Designing a nanobody against a mycobacterial M52 peptidase

The binder covers an exposed beta-strand edge on the target, along with a neighboring helix and nearby loops. The target is Peptidase M52, a hydrogen uptake protein from Mycolicibacterium smegmatis, and the binder is a 124-residue nanobody. All structures and binding outcomes here are computed estimates, and none has been measured.

Target: MTVLVIGIGNEARRDDGVGIAAVHEIAQRRLPGVEAMVTSGDPGELLDAWAGVPTVIAVDAAVSPSATPGTVRRWTPADLPRDLGGVSSHALGLAGAYRLGEALGQSPGRLIVLTVDVVDVGYGFGMTDAVAGAVPDVVAVILREAGLHEAVRDV

Starting binder: EVQLVESGGGLVQPGGSLRLSCAASGRTSNVLSMGWYRQAPGKGRELVAGINTVTGDTGYADSVKGRFTISRDNAKNTLYLQMNSLRPEDTAVYYCAFGPRVGPGLDPSDFYYWGQGTLVTVSS

Structure prediction before any mutation:
């Protein structure tokens, strides 16, 4: 296994299921060398899963007052915000888990974080149209970051 | 939190059959893999059979292929292992396991929730 794709979120919280939806799409593709995982974002689970993995791609929702719903953003560990307050997504746990992992020797070879801007994280299943429409875009970015070509669906 | 309870173990003669069941309770939305493991006395756990819950693909250990069949019932939230043509070397405690992770193959690190186990003894 050379790539681990981690979907972070909760399907029972509307748009907060976007990372999980992306992971389901990745798993359906049966990509050699790629594993898929879902989690609520617990730091211990993240560290245990990504330690020693060459490439980790994490997908998460980003809630913000200035969100443009459905916008896909790409981050590296150097770009991740230092969270002591502000954005109310899983970003605090992810950034903290990465730094804890470095201190404990539980690091991936590289970590790429993809976020999707969301606004509706109320109770309920199903994403808004803007966020659901972003899932194909997230998958395309995942394949690019994994060094894979989106080969066959165009015909 | 997922809780798993196995049943269906027991004593059976060589060549016989057993069907193991694993009833899951709790939230299974974070489950991408389901499987059966076994542990013979003094040995580590080994994967027997698994299912990718997204694709439906199954996999088996070489030692059980053609004899064991894994299946699930989503409506009842239950995982099964049909074990046919049982041999003395199949004697072990059998565990069901669910996990949040899946890849092209099934791997022990894919599983996070474990049952307490059910004993299968194959002996004359």

Numbering is sequential along each chain rather than by an antibody scheme. Substitutions are always in the binder, target residues are marked as such, and the starting design is the first running best.

Problem. CDR2 Val54 rests on target Ala27 and Gln28, CDR3 Pro100 pairs backbones with target Val38, and Leu106 has no steady contact. Would ordering V54A, P100V and L106Q give a better predicted binder?

Solution. No, a far worse one, with no reliable docking. Alanine may leave the helix underpacked, but the three effects cannot be separated.

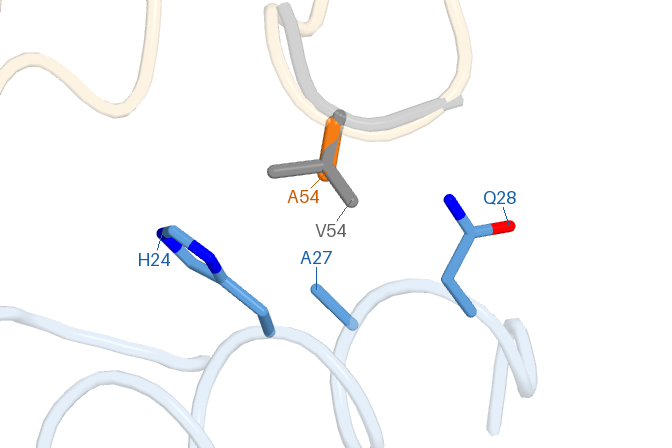
V54A overlaid on the earlier pose near target His24, Ala27 and Gln28, with the old side chain gray, the new one orange and the target blue. In every panel, a dashed line is a polar contact in that particular model; the description keeps to bonds found in a majority of the models.

Problem. Gly99 has no steady contact, unlike Val54 on the helix and Pro100 on the strand. Do V54A, G99L and P100R undermine the running best's modelled binding?

Solution. Yes, severely, and the model finds no convincing placement. Two larger side chains could crowd the strand pairing, though V54A is also a suspect.

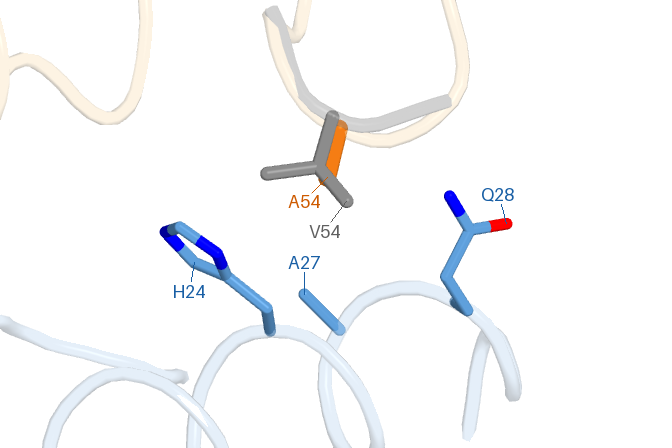
V54A overlaid on the earlier pose near target His24, Ala27 and Gln28.

Problem. CDR1 Ser29 grazes target Glu11, Val54 lies on the helix, and CDR3 Asp107 has no steady partner. Would S29L, V54I and D107S make the binder better?

Solution. Probably, yes: it is predicted better and becomes the running best. Ile54 also reaches target His24, while Leu29 and Ser107 make no steady contact. Extra packing may help, but no substitution is isolated.

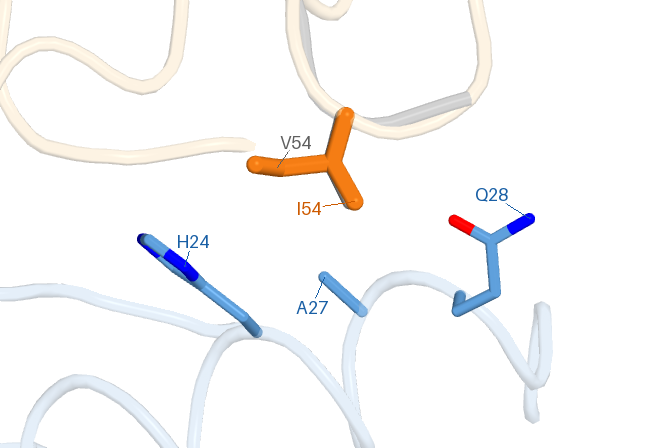
V54I beside target His24, Ala27 and Gln28.

Problem. CDR1 Asn30 touches target Val38 and Thr39. Would ordering N30Y give a better predicted binder?

Solution. Yes, and it is carried forward. Tyrosine keeps those contacts, adds target Gly9, Ile20 and Ser40, and hydrogen-bonds to the Gly9 backbone. The ring likely fills space that asparagine leaves open.

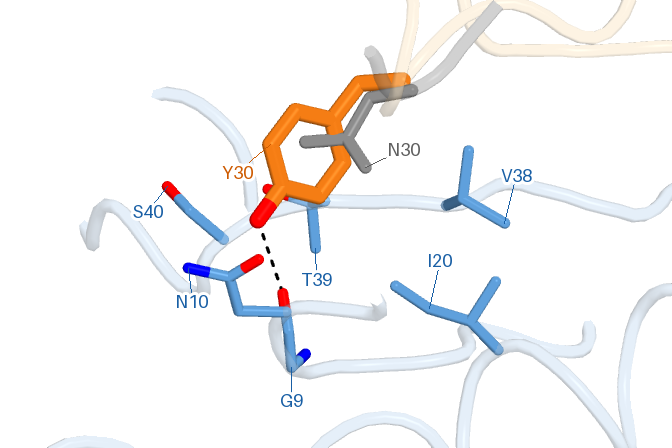
N30Y among target Gly9, Ile20, Val38, Thr39 and Ser40.

Problem. CDR2 Thr55 touches target Arg30, and Pro100 holds the strand. CDR3 Arg101 lies against target Leu4 and Met37 and forms a salt bridge with target Glu35. Do T55S, P100D and R101G undermine modelled binding?

Solution. Yes, badly, leaving no dependable pose. Glycine can supply neither arginine's packing nor its charge, a plausible cause among several.

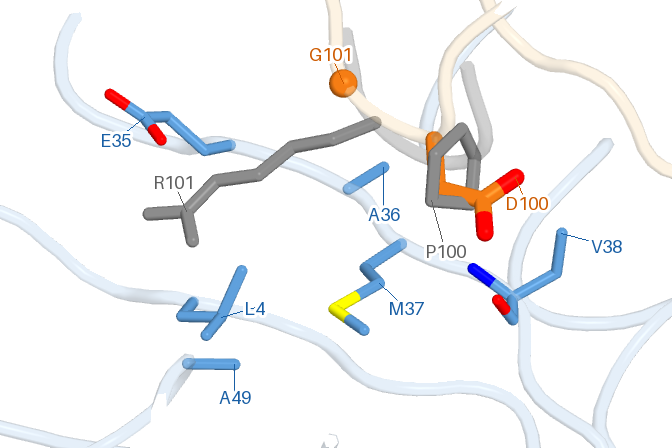
R101G and P100D overlaid on the earlier pose near target Leu4, Glu35, Met37 and Val38.

Problem. CDR1 Leu32 covers target Ala36, Met37 and Val38, Arg101 bridges to target Glu35, and Val102 pairs backbones with target Ala36. Would L32D, R101K and V102T make the binder better?

Solution. Probably not; predicted binding is far worse and the docking uncertain. Burying aspartate on a nonpolar patch is likely costly, although the milder substitutions may contribute.

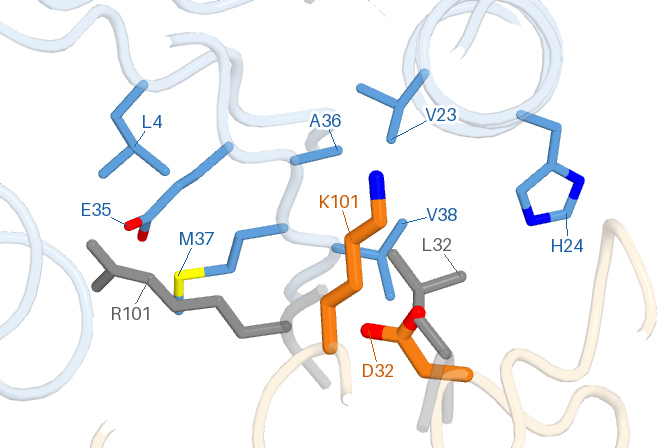
L32D and R101K overlaid on the earlier pose near target Glu35, Ala36, Met37 and Val38.

Problem. Tyr30 fits between target Gly9, Ile20 and the strand's end. Would ordering Y30K give a better predicted binder?

Solution. No, a worse one. Lysine forms a salt bridge with target Glu45, which apparently cannot repay the lost ring packing and hydrogen bond.

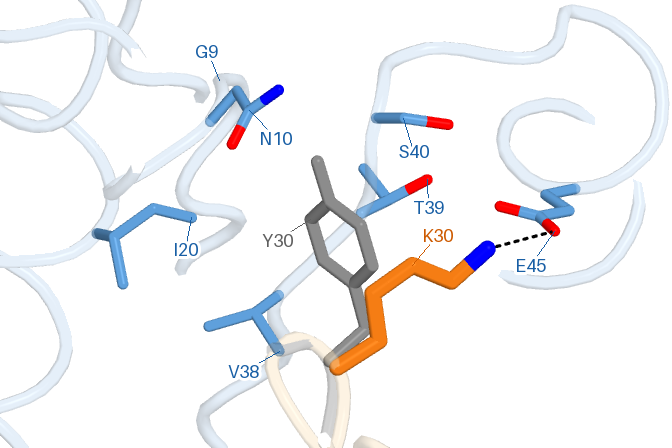
Y30K near target Gly9, Ile20, Val38 and Glu45.

Problem. Ile54 contacts target His24, Ala27 and Gln28. Does I54V undermine the running best's modelled binding?

Solution. No, it keeps pace, and Ile54 stays. Valine reaches the same residues and retains a backbone hydrogen bond to target Gln28, so the extra carbon seems dispensable here.

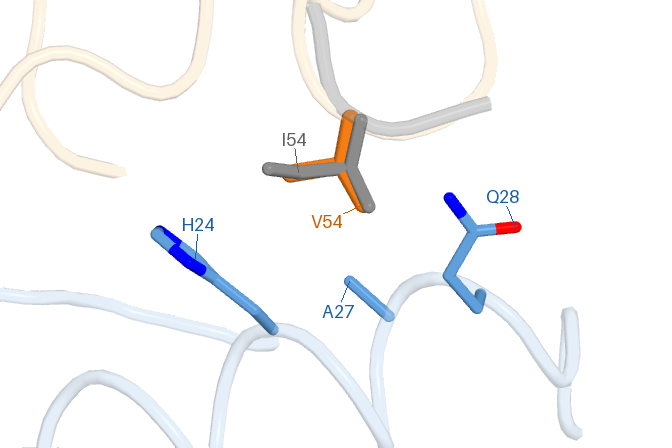
I54V beside target His24, Ala27 and Gln28.

Problem. Leu32 and Pro100 both touch target Val38, and CDR2 Asp57 forms a salt bridge with target Arg30. Would L32K, D57T and P100V make the binder better?

Solution. Probably not; the prediction is far worse, with no trustworthy pose. A charge on the nonpolar patch and a missing salt bridge are both possible causes.

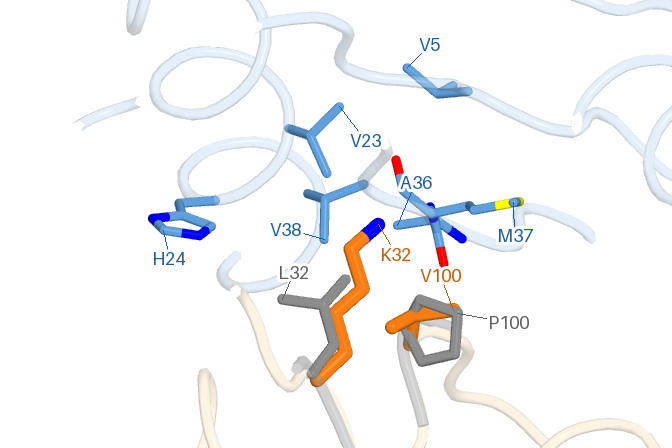
L32K and P100V overlaid on the earlier pose near target Ala36, Met37 and Val38.

Problem. Leu29 now touches target Phe125, while CDR3 Leu106 and Asp110 lack steady contacts. Would ordering L29S, L106I and D110F give a better predicted binder?

Solution. Yes, a far better one, and the new running best. Phe110 lies against target Glu35, Ser29 grazes target Glu11, and Ile106 stays clear. Replacing an acid near a glutamate with a packing ring is a likely, though unisolated, explanation. The gain comes despite Tyr30 and Leu32 shedding some contacts.

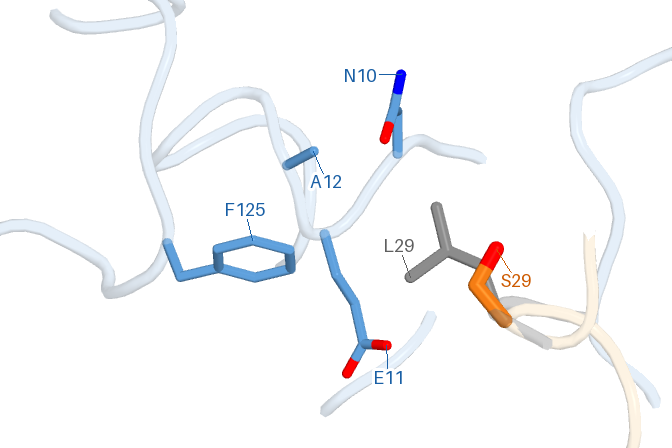
L29S near target Asn10, Glu11 and Phe125.

Problem. Ile54 sits on the helix, Pro100 on target Val38 and Phe110 on target Glu35. Do I54V, P100K and F110D undermine modelled binding?

Solution. Yes, greatly. Val54 keeps its packing, and Lys100 keeps the backbone bond and gains a salt bridge to target Glu45, but Asp110 has no steady contact. Since I54V alone was neutral earlier, suspicion falls on the other two.

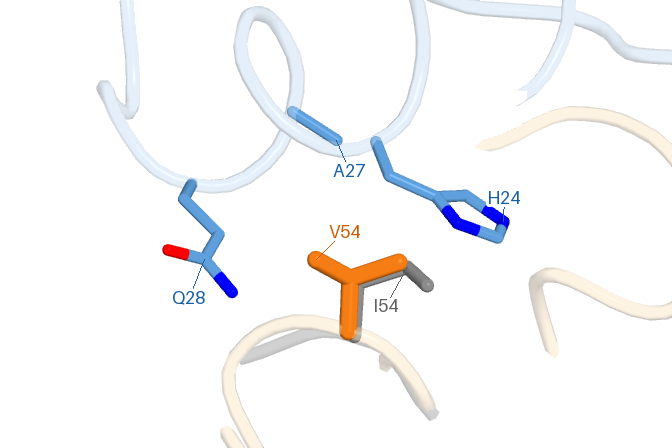
I54V beside target His24, Ala27 and Gln28.

Problem. Tyr30 bonds to target Gly9, CDR3 Pro104 skims the target loop from Leu31 to Val34, and Phe110 touches target Glu35. Would Y30F, P104I and F110G make the binder better?

Solution. Probably not; it looks far worse in the model. Phe30 still packs but cannot make the hydrogen bond, Ile104 meets target Arg30 and Pro32, and Gly110 loses contact. The missing hydroxyl, the missing ring or a looser loop could each matter.

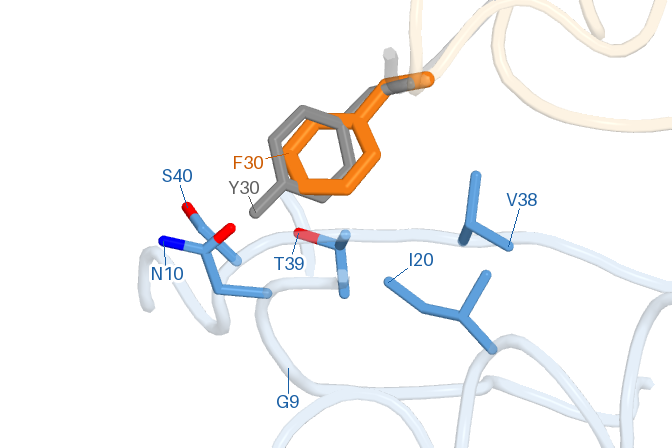
Y30F among target Gly9, Ile20, Val38, Thr39 and Ser40.

Problem. Leu32 now touches only target Val38. Would ordering L32F give a better predicted binder?

Solution. No, a far worse one. Phenylalanine adds target Val23 and His24, but Pro100 stops packing against target Val38 and CDR3 Tyr112 leaves target Glu45. The rigid ring may wedge CDR3 out of position.

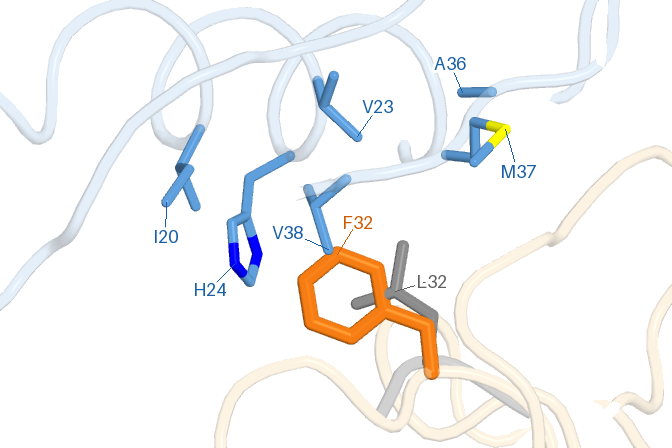
L32F near target Val23, His24 and Val38.

Problem. Ile54 covers the helix, while Asp57 and Arg101 bridge to target Arg30 and Glu35, respectively. Do I54T, D57W and R101L undermine modelled binding?

Solution. Yes, heavily, and no clear pose emerges. Removing both salt bridges is a likely cause, though the more polar Thr54 could share the blame.

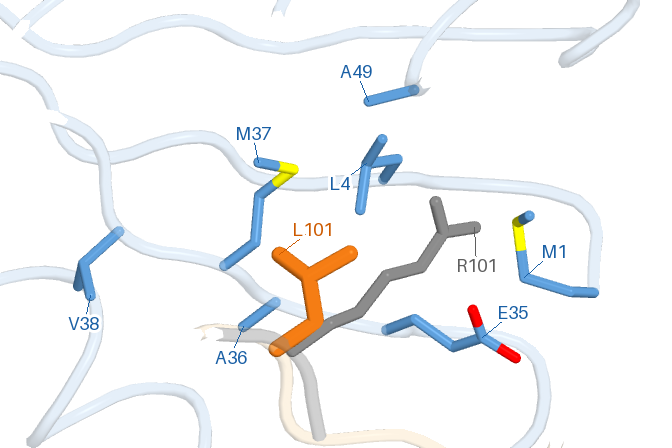
R101L overlaid on the earlier pose near target Leu4, Glu35 and Met37.

Problem. Asp57 pairs with target Arg30, Pro100 with target Val38, and Phe110 touches target Glu35. Would D57S, P100G and F110Y make the binder better?

Solution. Probably not; it is predicted worse. Tyr110 adds a hydrogen bond to target Glu35, but Ser57 only brushes target Arg30 and Gly100 keeps just the backbone bond. The losses seem to outweigh the gain.

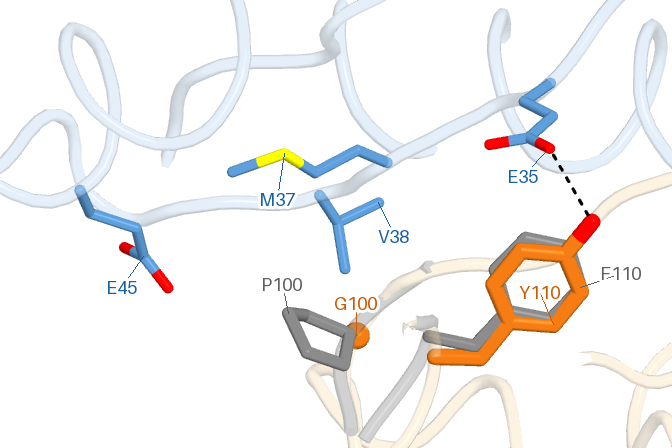
P100G and F110Y near target Glu35, Met37 and Val38.

Problem. Leu32 rests against target Val38. Would ordering L32M give a better predicted binder?

Solution. No, an equivalent one, so leucine stays. Methionine adds target Val23 and Met37 without evident benefit. Its flexibility probably lets it fit where phenylalanine's ring does not.

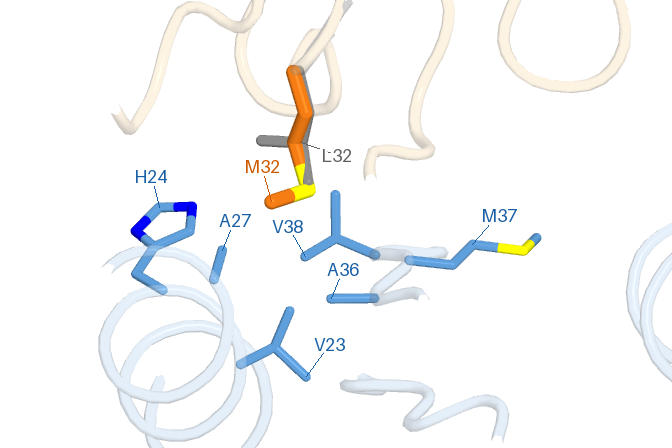
L32M near target Val23, Met37 and Val38.

Problem. CDR3 Tyr113 lightly touches target Glu45. Does Y113W undermine modelled binding?

Solution. No, it keeps pace, but is not adopted. Tryptophan has no steady contact and Tyr112 slips off target Glu45, suggesting that this edge contributes little.

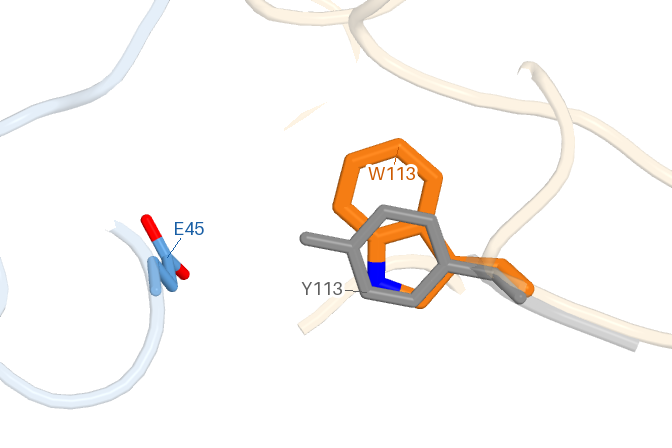
Y113W near target Glu45.

Problem. Ile54 lies on the helix, Pro100 on target Val38 and Tyr112 on target Glu45. Would I54V, P100S and Y112Q make the binder better?

Solution. Probably not; predicted binding looks unchanged, and the running best stands. Val54 holds its contacts and Gln112 loses touch. Ser100 keeps the pairing and packing and adds a hydrogen bond to the target Val38 backbone, so proline appears replaceable.

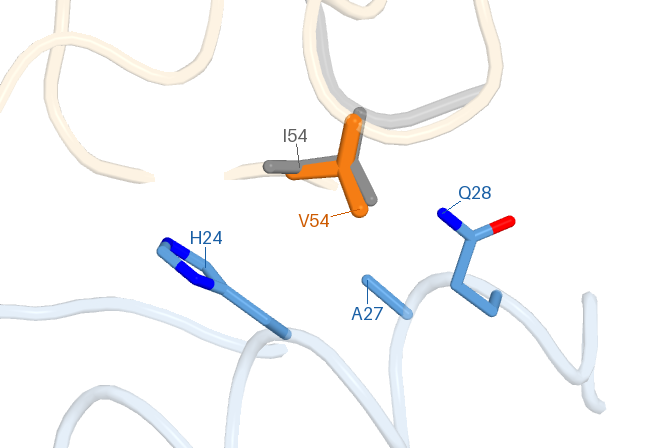
I54V beside target His24, Ala27 and Gln28.

The best design overall carries N30Y, V54I, L106I, D107S and D110F, with position 29 back to serine. It has a confidently modelled interface and is predicted to bind far better than the start.

Final binder: EVQLVESGGGLVQPGGSLRLSCAASGRTSYVLSMGWYRQAPGKGRELVAGINTITGDTGYADSVKGRFTISRDNAKNTLYLQMNSLRPEDTAVYYCAFGPRVGPGISPSFFYYWGQGTLVTVSS

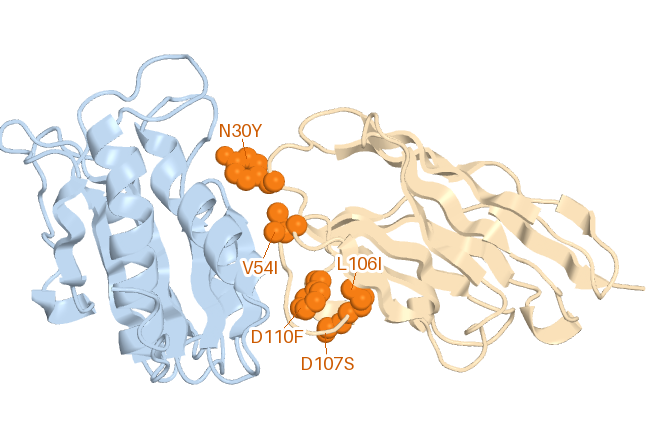
The final complex, with the target pale blue, the binder pale orange and side chains that differ from the start as orange spheres.

The predictions favor a binder that pairs positions 100 and 102 with the backbone of target Val38 and Ala36, with a compact proline or serine at 100. They favor tyrosine at 30, reaching target Gly9, leucine or methionine at 32 against target Val38, and isoleucine or valine at 54 on the helix. On evidence from combined substitutions only, they also favor phenylalanine at 110 and keeping the salt bridges from Asp57 to target Arg30 and from Arg101 to target Glu35.

They disfavor phenylalanine at 32 and lysine at 30 and, less certainly, charges at 32 or 100 and aspartate or glycine at 110. Contacts with target Glu45 bring no evident predicted benefit, and a design with more contacts is not necessarily predicted to bind better.